# Nanobody variants against UPF0237 protein FPFC_010630

The target is UPF0237 protein FPFC_010630, from Fructobacillus.

Target sequence: MIKAVVTVVGQDQTGIVAGIATTLAKHGVNILDMSQTIMSETFTMSMLVALDAADSFDDIYAAVKEEGARLGVTVHVQRQEIFDTMAHI

Starting nanobody, numbered sequentially: QLQLVESGGGLVQAGGSLRLSCTASGSYDYGGWFRQGPGKEREFVAVIDVKNDQTVYVDSVKGRFTISRDNAKNTLYLQMNSLKSEDTAVYYCAALPGGRRPRRLYWGKGTRVTVSS

The two are predicted to dock like this:
């Protein structure tokens, strides 16, 4: 199991949460937590998610970036395993 | 401080139905259900966007579970039909409150659902 943060940035509009959540659900990605900020007209959302395997990460990244493009928002996915590994060294 | 109180959990036979309720102390933009099975990580079940009633479900419950809300009671529901033993879990209500500053999910204490064969 791998944890990652999905970050979404763009213009505030209806359907961003549903679109990203649907894409994650279709790829078997579990949503663990979420937060949002709207500053001026900029929408920022962070989702903590869990993936079953590291080798599916690129497929999931590509899928959520494609959904972000459809919604007109920028999506970034950052794995958290790097911090856990470094903490043990 | 948004407070969420779940109810409606219990013991039910496989194939049966159960309806969970979650009463909120204030308004929210998104309401949802999560669950945690024995020895498992908490998993997403369903969410509803309060503004347009758009819903999202995890694939394993599509067609069996329905998330809904009662406008007058500020209450979120999860109708669970065709229950399976795999649905045994503590079910948590979650909500993202409205507002213009950083918002995070608020969580209820959970209600236990046990599905027996």
């Amino acid at each position: 199991m791998i944890k990652a943060v999905v970050t979404v940035v763009g213009q505030d509009q209806t359907g961003i949460v549903a679109g990203i959540a649907t894409t994650l659900a279709k790829h078997g990605v579990n949503i663990l937590d979420m937060s949002q900020t709207i500053m001026s007209e900029t929408f920022t959302m962070s989702m903590l998610v869990a993936l079953d395997a590291a080798d599916s990460f690129d497929d999931i990244y590509a899928a959520v970036k494609e959904e972000g493009a459809r919604l007109g928002v920028t999506v970034h996915v950052q794995r958290q395993e790097i911090f856990d590994t470094m903490a043990h060294i | 401080q948004l407070q969420l109180v779940e109810s409606g959990g219990g013991l039910v036979q496989a194939g049966g139905s159960l309806r969970l309720s979650c009463t909120a102390s204030g308004s929210y933009d998104y309401g949802g259900w999560f669950r945690q099975g024995p020895g498992k990580e908490r998993e997403f079940v369903a969410v509803i966007d309060v503004k347009n009633d758009q819903t999202v479900y995890v694939d394993s419950v599509k067609g069996r579970f329905t998330i809904s809300r009662d406008n007058a009671k500020n209450t979120l529901y999860l109708q669970m039909n065709s229950l399976k033993s795999e649905d045994t879990a503590v079910y948590y209500c979650a909500a993202l409150p409205g507002g213009r500053r950083p918002r995070r999910l608020y969580w209820g204490k959970g209600t236990r659902v046990t599905v027996s064969s």

Every structure and outcome here is a computed prediction, not a laboratory measurement.

## Y30->D and L105->Y

Q: Binder Y30, in the CDR1 loop, rests on target V17. L105, in CDR3, packs against target D33 and M34 and pairs backbones with M34. What do aspartate at 30 and tyrosine at 105 do?

A: They are predicted to weaken binding, and no reliable pose emerges. Charge beside a nonpolar valine or bulk against the strand could be responsible.

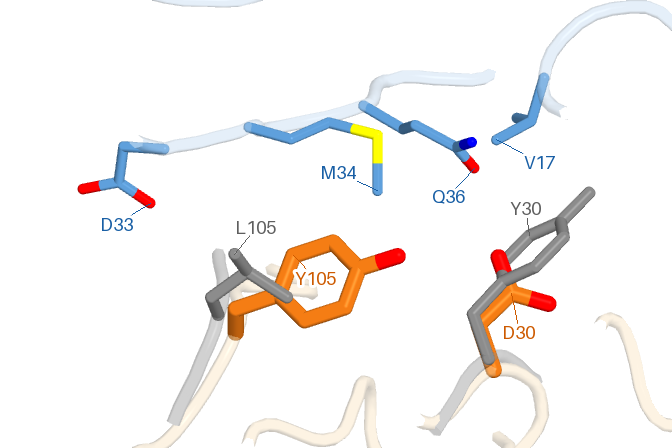
Y30->D and L105->Y on the parent's pose, with old side chains gray, new ones orange, and target V17, D33, M34 and Q36 blue. Only one of the repeated predictions is pictured each time, with dashes for its possible hydrogen bonds; only those that persist from model to model count as bonds in the text.

## V56->T

Q: Just past CDR2, binder V56 nestles against A18, A21 and T22 on a target helix. How does the similarly shaped threonine fare?

A: It is computed to be unfavorable, leaving the binder's placement uncertain. A hydroxyl replaces a methyl group, so this patch probably prefers a nonpolar partner.

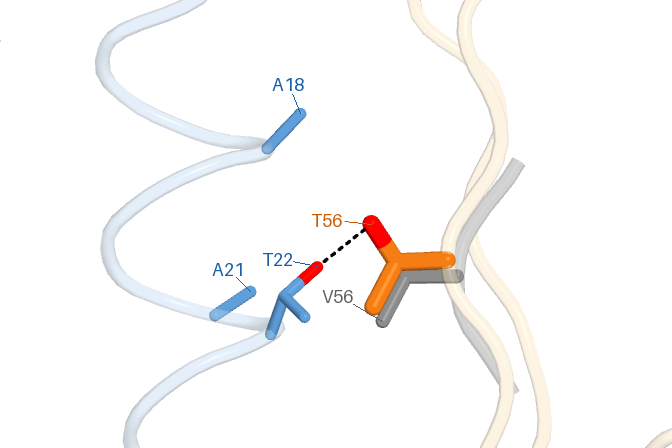
V56->T beside target A18, A21 and T22.

## R101->D and R103->K

Q: In CDR3, R101 grazes target Q36, while R103 packs against it and forms hydrogen bonds, one between backbones. What about aspartate and lysine, respectively?

A: The variant is predicted to bind worse, without a dependable pose. Lysine may not reproduce arginine's hydrogen bonding, though the new negative charge could also matter.

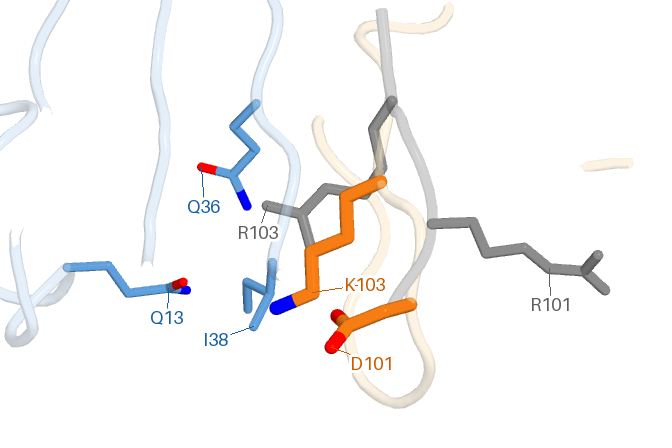
R101->D and R103->K near target Q13, Q36 and I38.

## L96->N and R104->D

Q: Binder L96 leans on target Q36, and R104 brushes target M34 and S35. What follows when these CDR3 residues become asparagine and aspartate?

A: The pair is predicted to be deleterious, and the complex is uncertain. Losing leucine's nonpolar cover over the strand is one plausible cause.

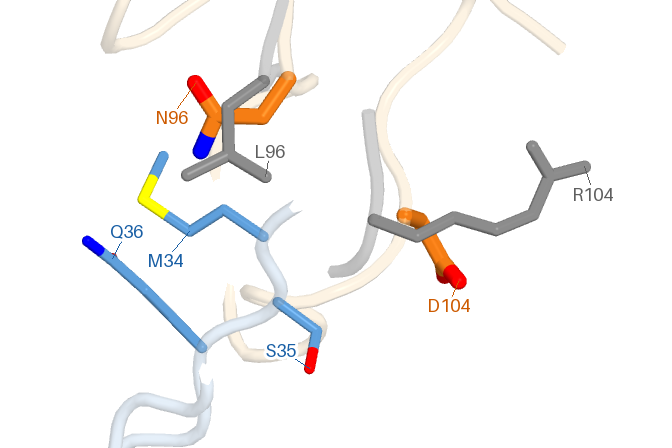
L96->N and R104->D on the parent's pose, with target M34, S35 and Q36.

## Y30->V

Q: What if binder Y30, which touches target V17, shrinks to valine?

A: The mutation is predicted to be neutral, and the parent stays. V30 still reaches target V17, suggesting that the contact needs no aromatic ring.

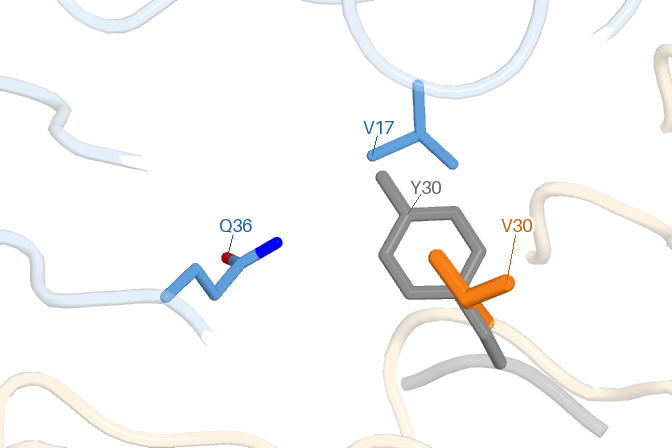
Y30->V near target V17 and Q36.

## Y30->V and V56->Y

Q: Binder Y30 meets target V17, and V56 covers target A18, A21 and T22. How does valine at 30 combine with tyrosine at 56?

A: Binding is predicted to weaken, with no convincing pose. Since Y30->V alone is neutral, the likely cause is tyrosine crowding the helix.

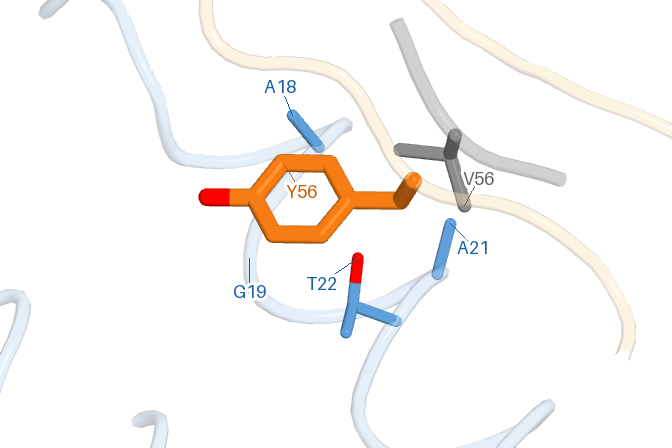
V56->Y beside target A18, G19, A21 and T22.

## Y30->L and V56->W

Q: At those same helix contacts, what do leucine at binder position 30 and tryptophan at 56 bring?

A: Together they are computed to be unfavorable, and the binder cannot be reliably placed. Tryptophan may be too large, though its effect is not isolated.

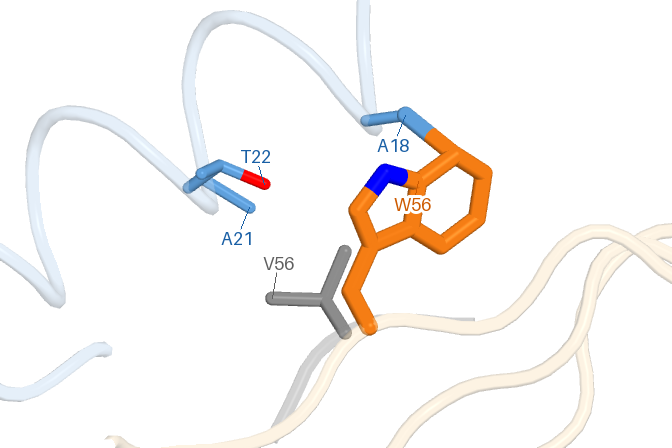
V56->W against target A18, A21 and T22.

## L96->G and L105->I

Q: Binder L96 touches target Q36, and L105 lies along target D33 and M34. What happens with glycine and isoleucine, respectively?

A: This variant is predicted to bind worse and lacks a clear pose. Glycine removes a packing side chain, while isoleucine branches near the paired backbone. Either could unsettle CDR3.

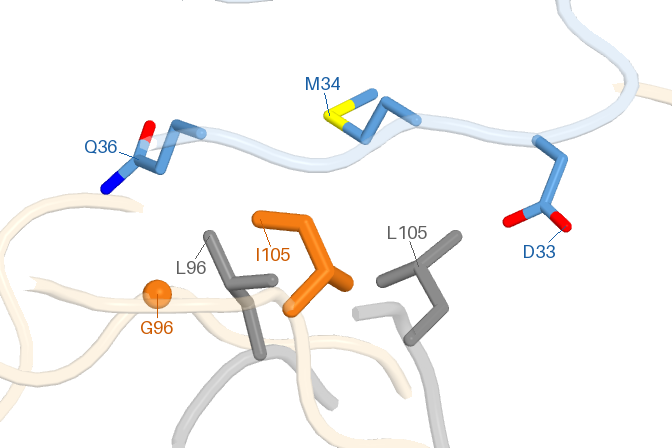
L96->G and L105->I with target D33, M34 and Q36.

## N52->S and L96->Q

Q: N52, in CDR2, contacts target loop residue T14, while binder L96 contacts target Q36. How do serine at 52 and glutamine at 96 compare?

A: They are predicted to be deleterious, with no trustworthy binding mode. Serine may fall short of the loop, or glutamine may pack less well than leucine.

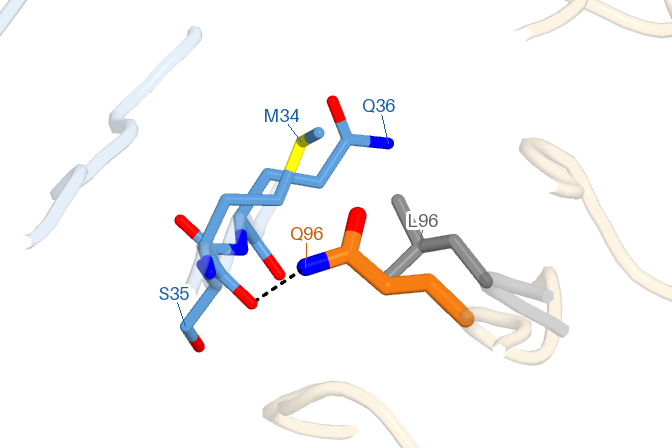
L96->Q near target M34, S35 and Q36.

## V56->H and P102->L

Q: Binder V56 sits on target A18, A21 and T22, and P102 skims target Q36 and T37. What if they become histidine and leucine?

A: The mutations are predicted to weaken binding, and the pose is unresolved. A polar ring may suit the helix poorly, and losing proline may loosen CDR3.

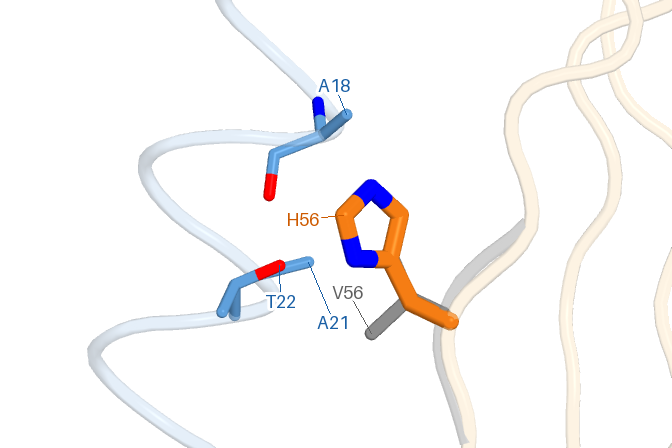
V56->H on the parent's pose, with target A18, A21 and T22.

## R104->S

Q: Binder R104 makes only glancing contact with target M34 and S35. What does serine do here?

A: It is predicted to strengthen binding, and this variant becomes the parent. S104 touches those residues just as lightly, so the contacts do not explain the gain.

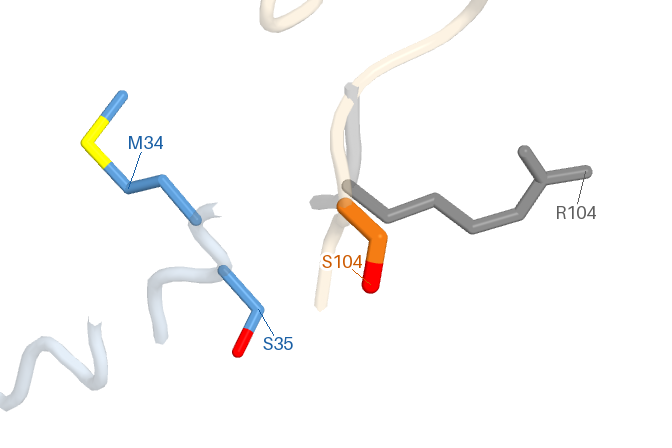
R104->S beside target M34 and S35.

## V56->Y and L96->N

Q: In this parent, V56 covers target A18, A21 and T22, and L96 reaches target M34 and Q36. How do tyrosine at 56 and asparagine at 96 fare?

A: They are computed to be strongly unfavorable, with no credible pose. Packing on the helix and strand may be disrupted at once.

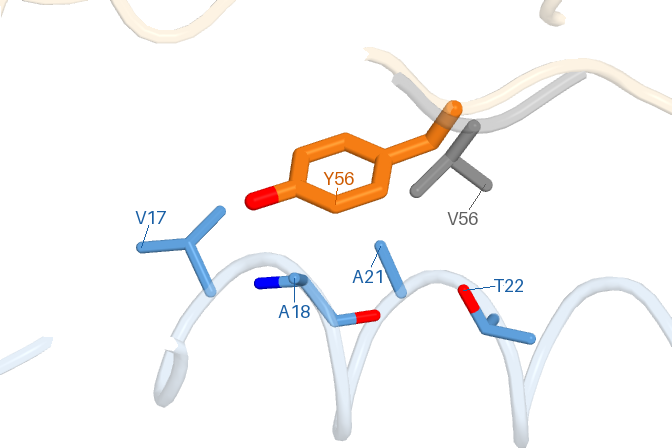
V56->Y with target V17, A18, A21 and T22.

## V56->Y and R103->S

Q: What if tyrosine replaces the binder's helix-facing V56 while serine replaces R103, which packs and hydrogen bonds with target Q36?

A: The variant is predicted to bind worse. Y56 keeps only target A21, and S103 only the backbone bond to Q36. Binder N52 leaves target T14, and R42 loses its bond to target L32. New bonds from binder D29 and P97 to Q36, plus L96 packing on target S35, apparently fail to compensate.

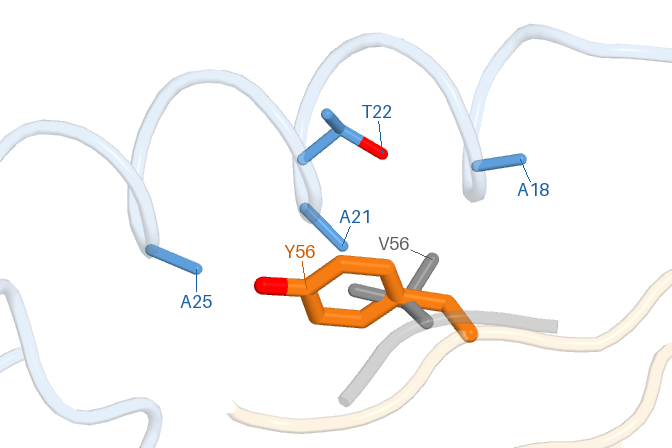
V56->Y near target A18, A21, T22 and A25.

## Y30->V and N52->Q

Q: The parent's Y30 touches target V17 and M34, and its N52 touches target T14. What comes of valine at 30 and glutamine at 52?

A: The combination is predicted to be deleterious. The V17 and T14 contacts survive, but V30 misses M34. Binder R42 and R103 each lose a hydrogen bond, to target L32 and Q36 respectively, which may explain the decline.

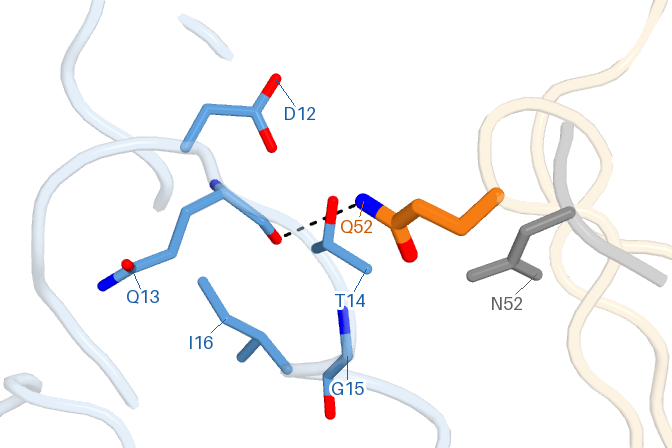
N52->Q beside target residues D12 through I16.

## Y30->I and R101->G

Q: Binder Y30 rests on target V17 and M34, while R101 hardly reaches target Q36. What about isoleucine and glycine, respectively?

A: This variant is predicted to bind far better and becomes the parent. I30 keeps V17, G101 grazes target Q36 and T37, and binder positions 30 and 96 both lose M34. These contacts do not explain the gain. Glycine might ease the CDR3 turn, but neither mutation is tested alone.

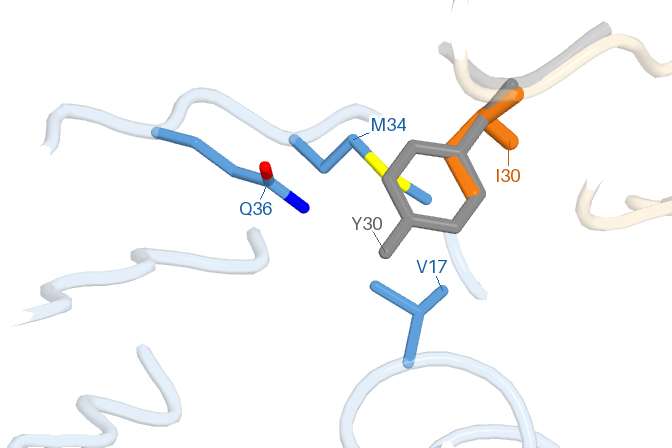
Y30->I with target V17, M34 and Q36.

## Y28->F and I30->Q

Q: In CDR1, Y28 has no lasting target contact, and I30 sits on target V17. What do phenylalanine at 28 and glutamine at 30 change?

A: They are predicted to be beneficial, and both carry forward. Q30 keeps V17 and hydrogen bonds to target Q36, binder L96 regains target M34, and F28 still lacks steady contact. The new bond plausibly helps, though the mutations' effects cannot be separated.

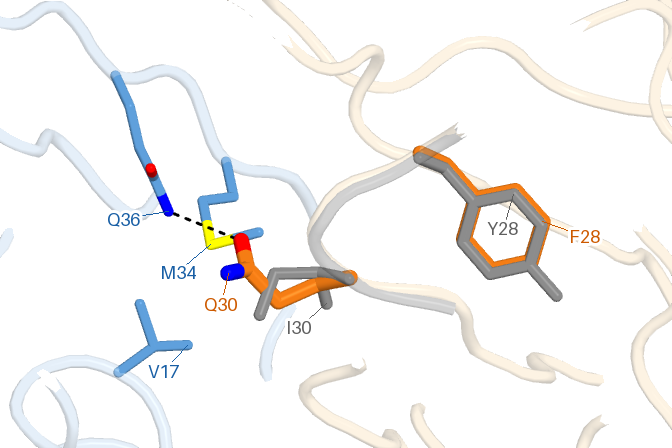
Y28->F and I30->Q with target V17, M34 and Q36.

## V56->L and P102->N

Q: Binder V56 still fits against target A18, A21 and T22, and P102 now rests on target T37. How do leucine at 56 and asparagine at 102 perform?

A: They are predicted to weaken binding sharply, leaving no reliable pose. Even leucine may be too large here, or CDR3 may depend on proline's rigidity.

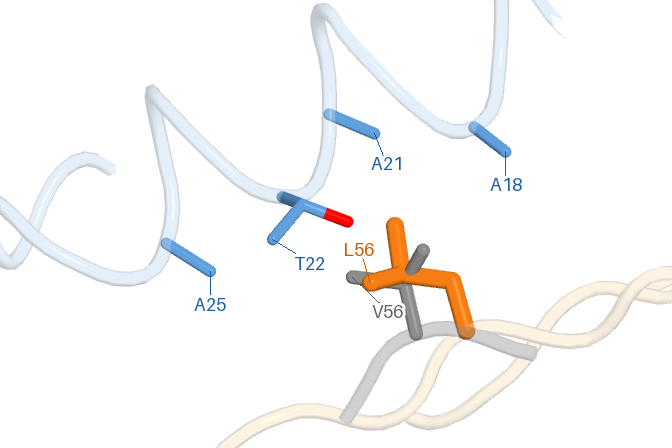
V56->L beside target A18, A21, T22 and A25.

## D49->S and G99->N

Q: D49, in CDR2, lightly touches target V17, and G99, in CDR3, skims target I38. What if they become serine and asparagine?

A: The pair is computed to be highly unfavorable, and the binder's position is uncertain. Such faint contacts explain little, so either original residue may instead support its loop's shape.

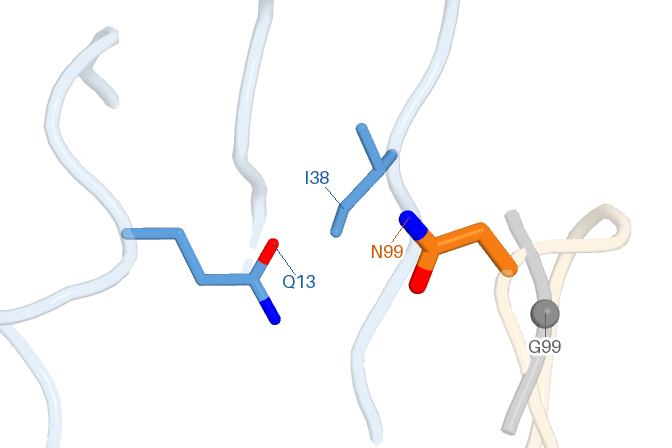
G99->N near target Q13 and I38.

## Y28->F, Y30->Q, R101->G and R104->S together

The best design carries these four mutations and is predicted to bind far better than the start, in a confidently modelled complex.

Final sequence: QLQLVESGGGLVQAGGSLRLSCTASGSFDQGGWFRQGPGKEREFVAVIDVKNDQTVYVDSVKGRFTISRDNAKNTLYLQMNSLKSEDTAVYYCAALPGGRGPRSLYWGKGTRVTVSS

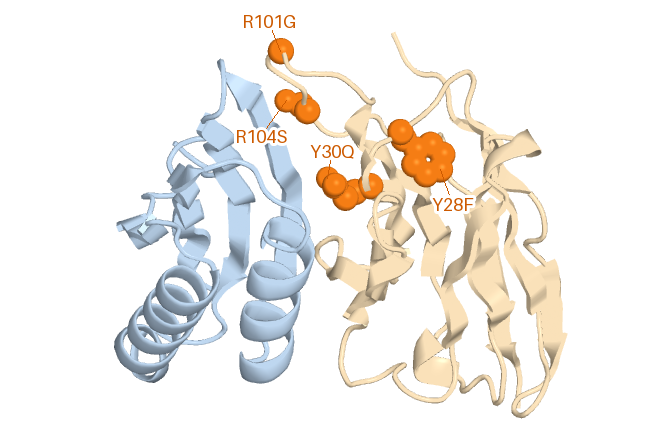
The final complex, with the target pale blue, the binder pale orange and the mutated side chains as orange spheres.

## What this target wants from a binder

The predictions favor a binder that pairs with the target's strand while covering the neighboring helix. Binder L105, R103 and R100 pair backbones with target M34, Q36 and I38, respectively. Binder L96 packs over target M34 and Q36, and P102 against target T37. In the nanobody framework, R42 and F44 hydrogen bond to target N30, and E41 forms a salt bridge with target K3.

Against the helix, the predictions favor small, nonpolar valine at binder position 56. Position 30 is more permissive, with glutamine both touching target V17 and bonding to Q36. Along CDR3, the favored design has leucines at 96 and 105, proline at 102, arginine at 103, and small, uncharged residues at the lightly engaged 101 and 104.

The predictions argue against polar or bulky replacements at binder position 56, polar residues or glycine at 96, aspartate at 30, 101 or 104, and changing D49 and G99 together. Apart from V56->T, these warnings come from paired mutations, so they apply most firmly to the combinations tried.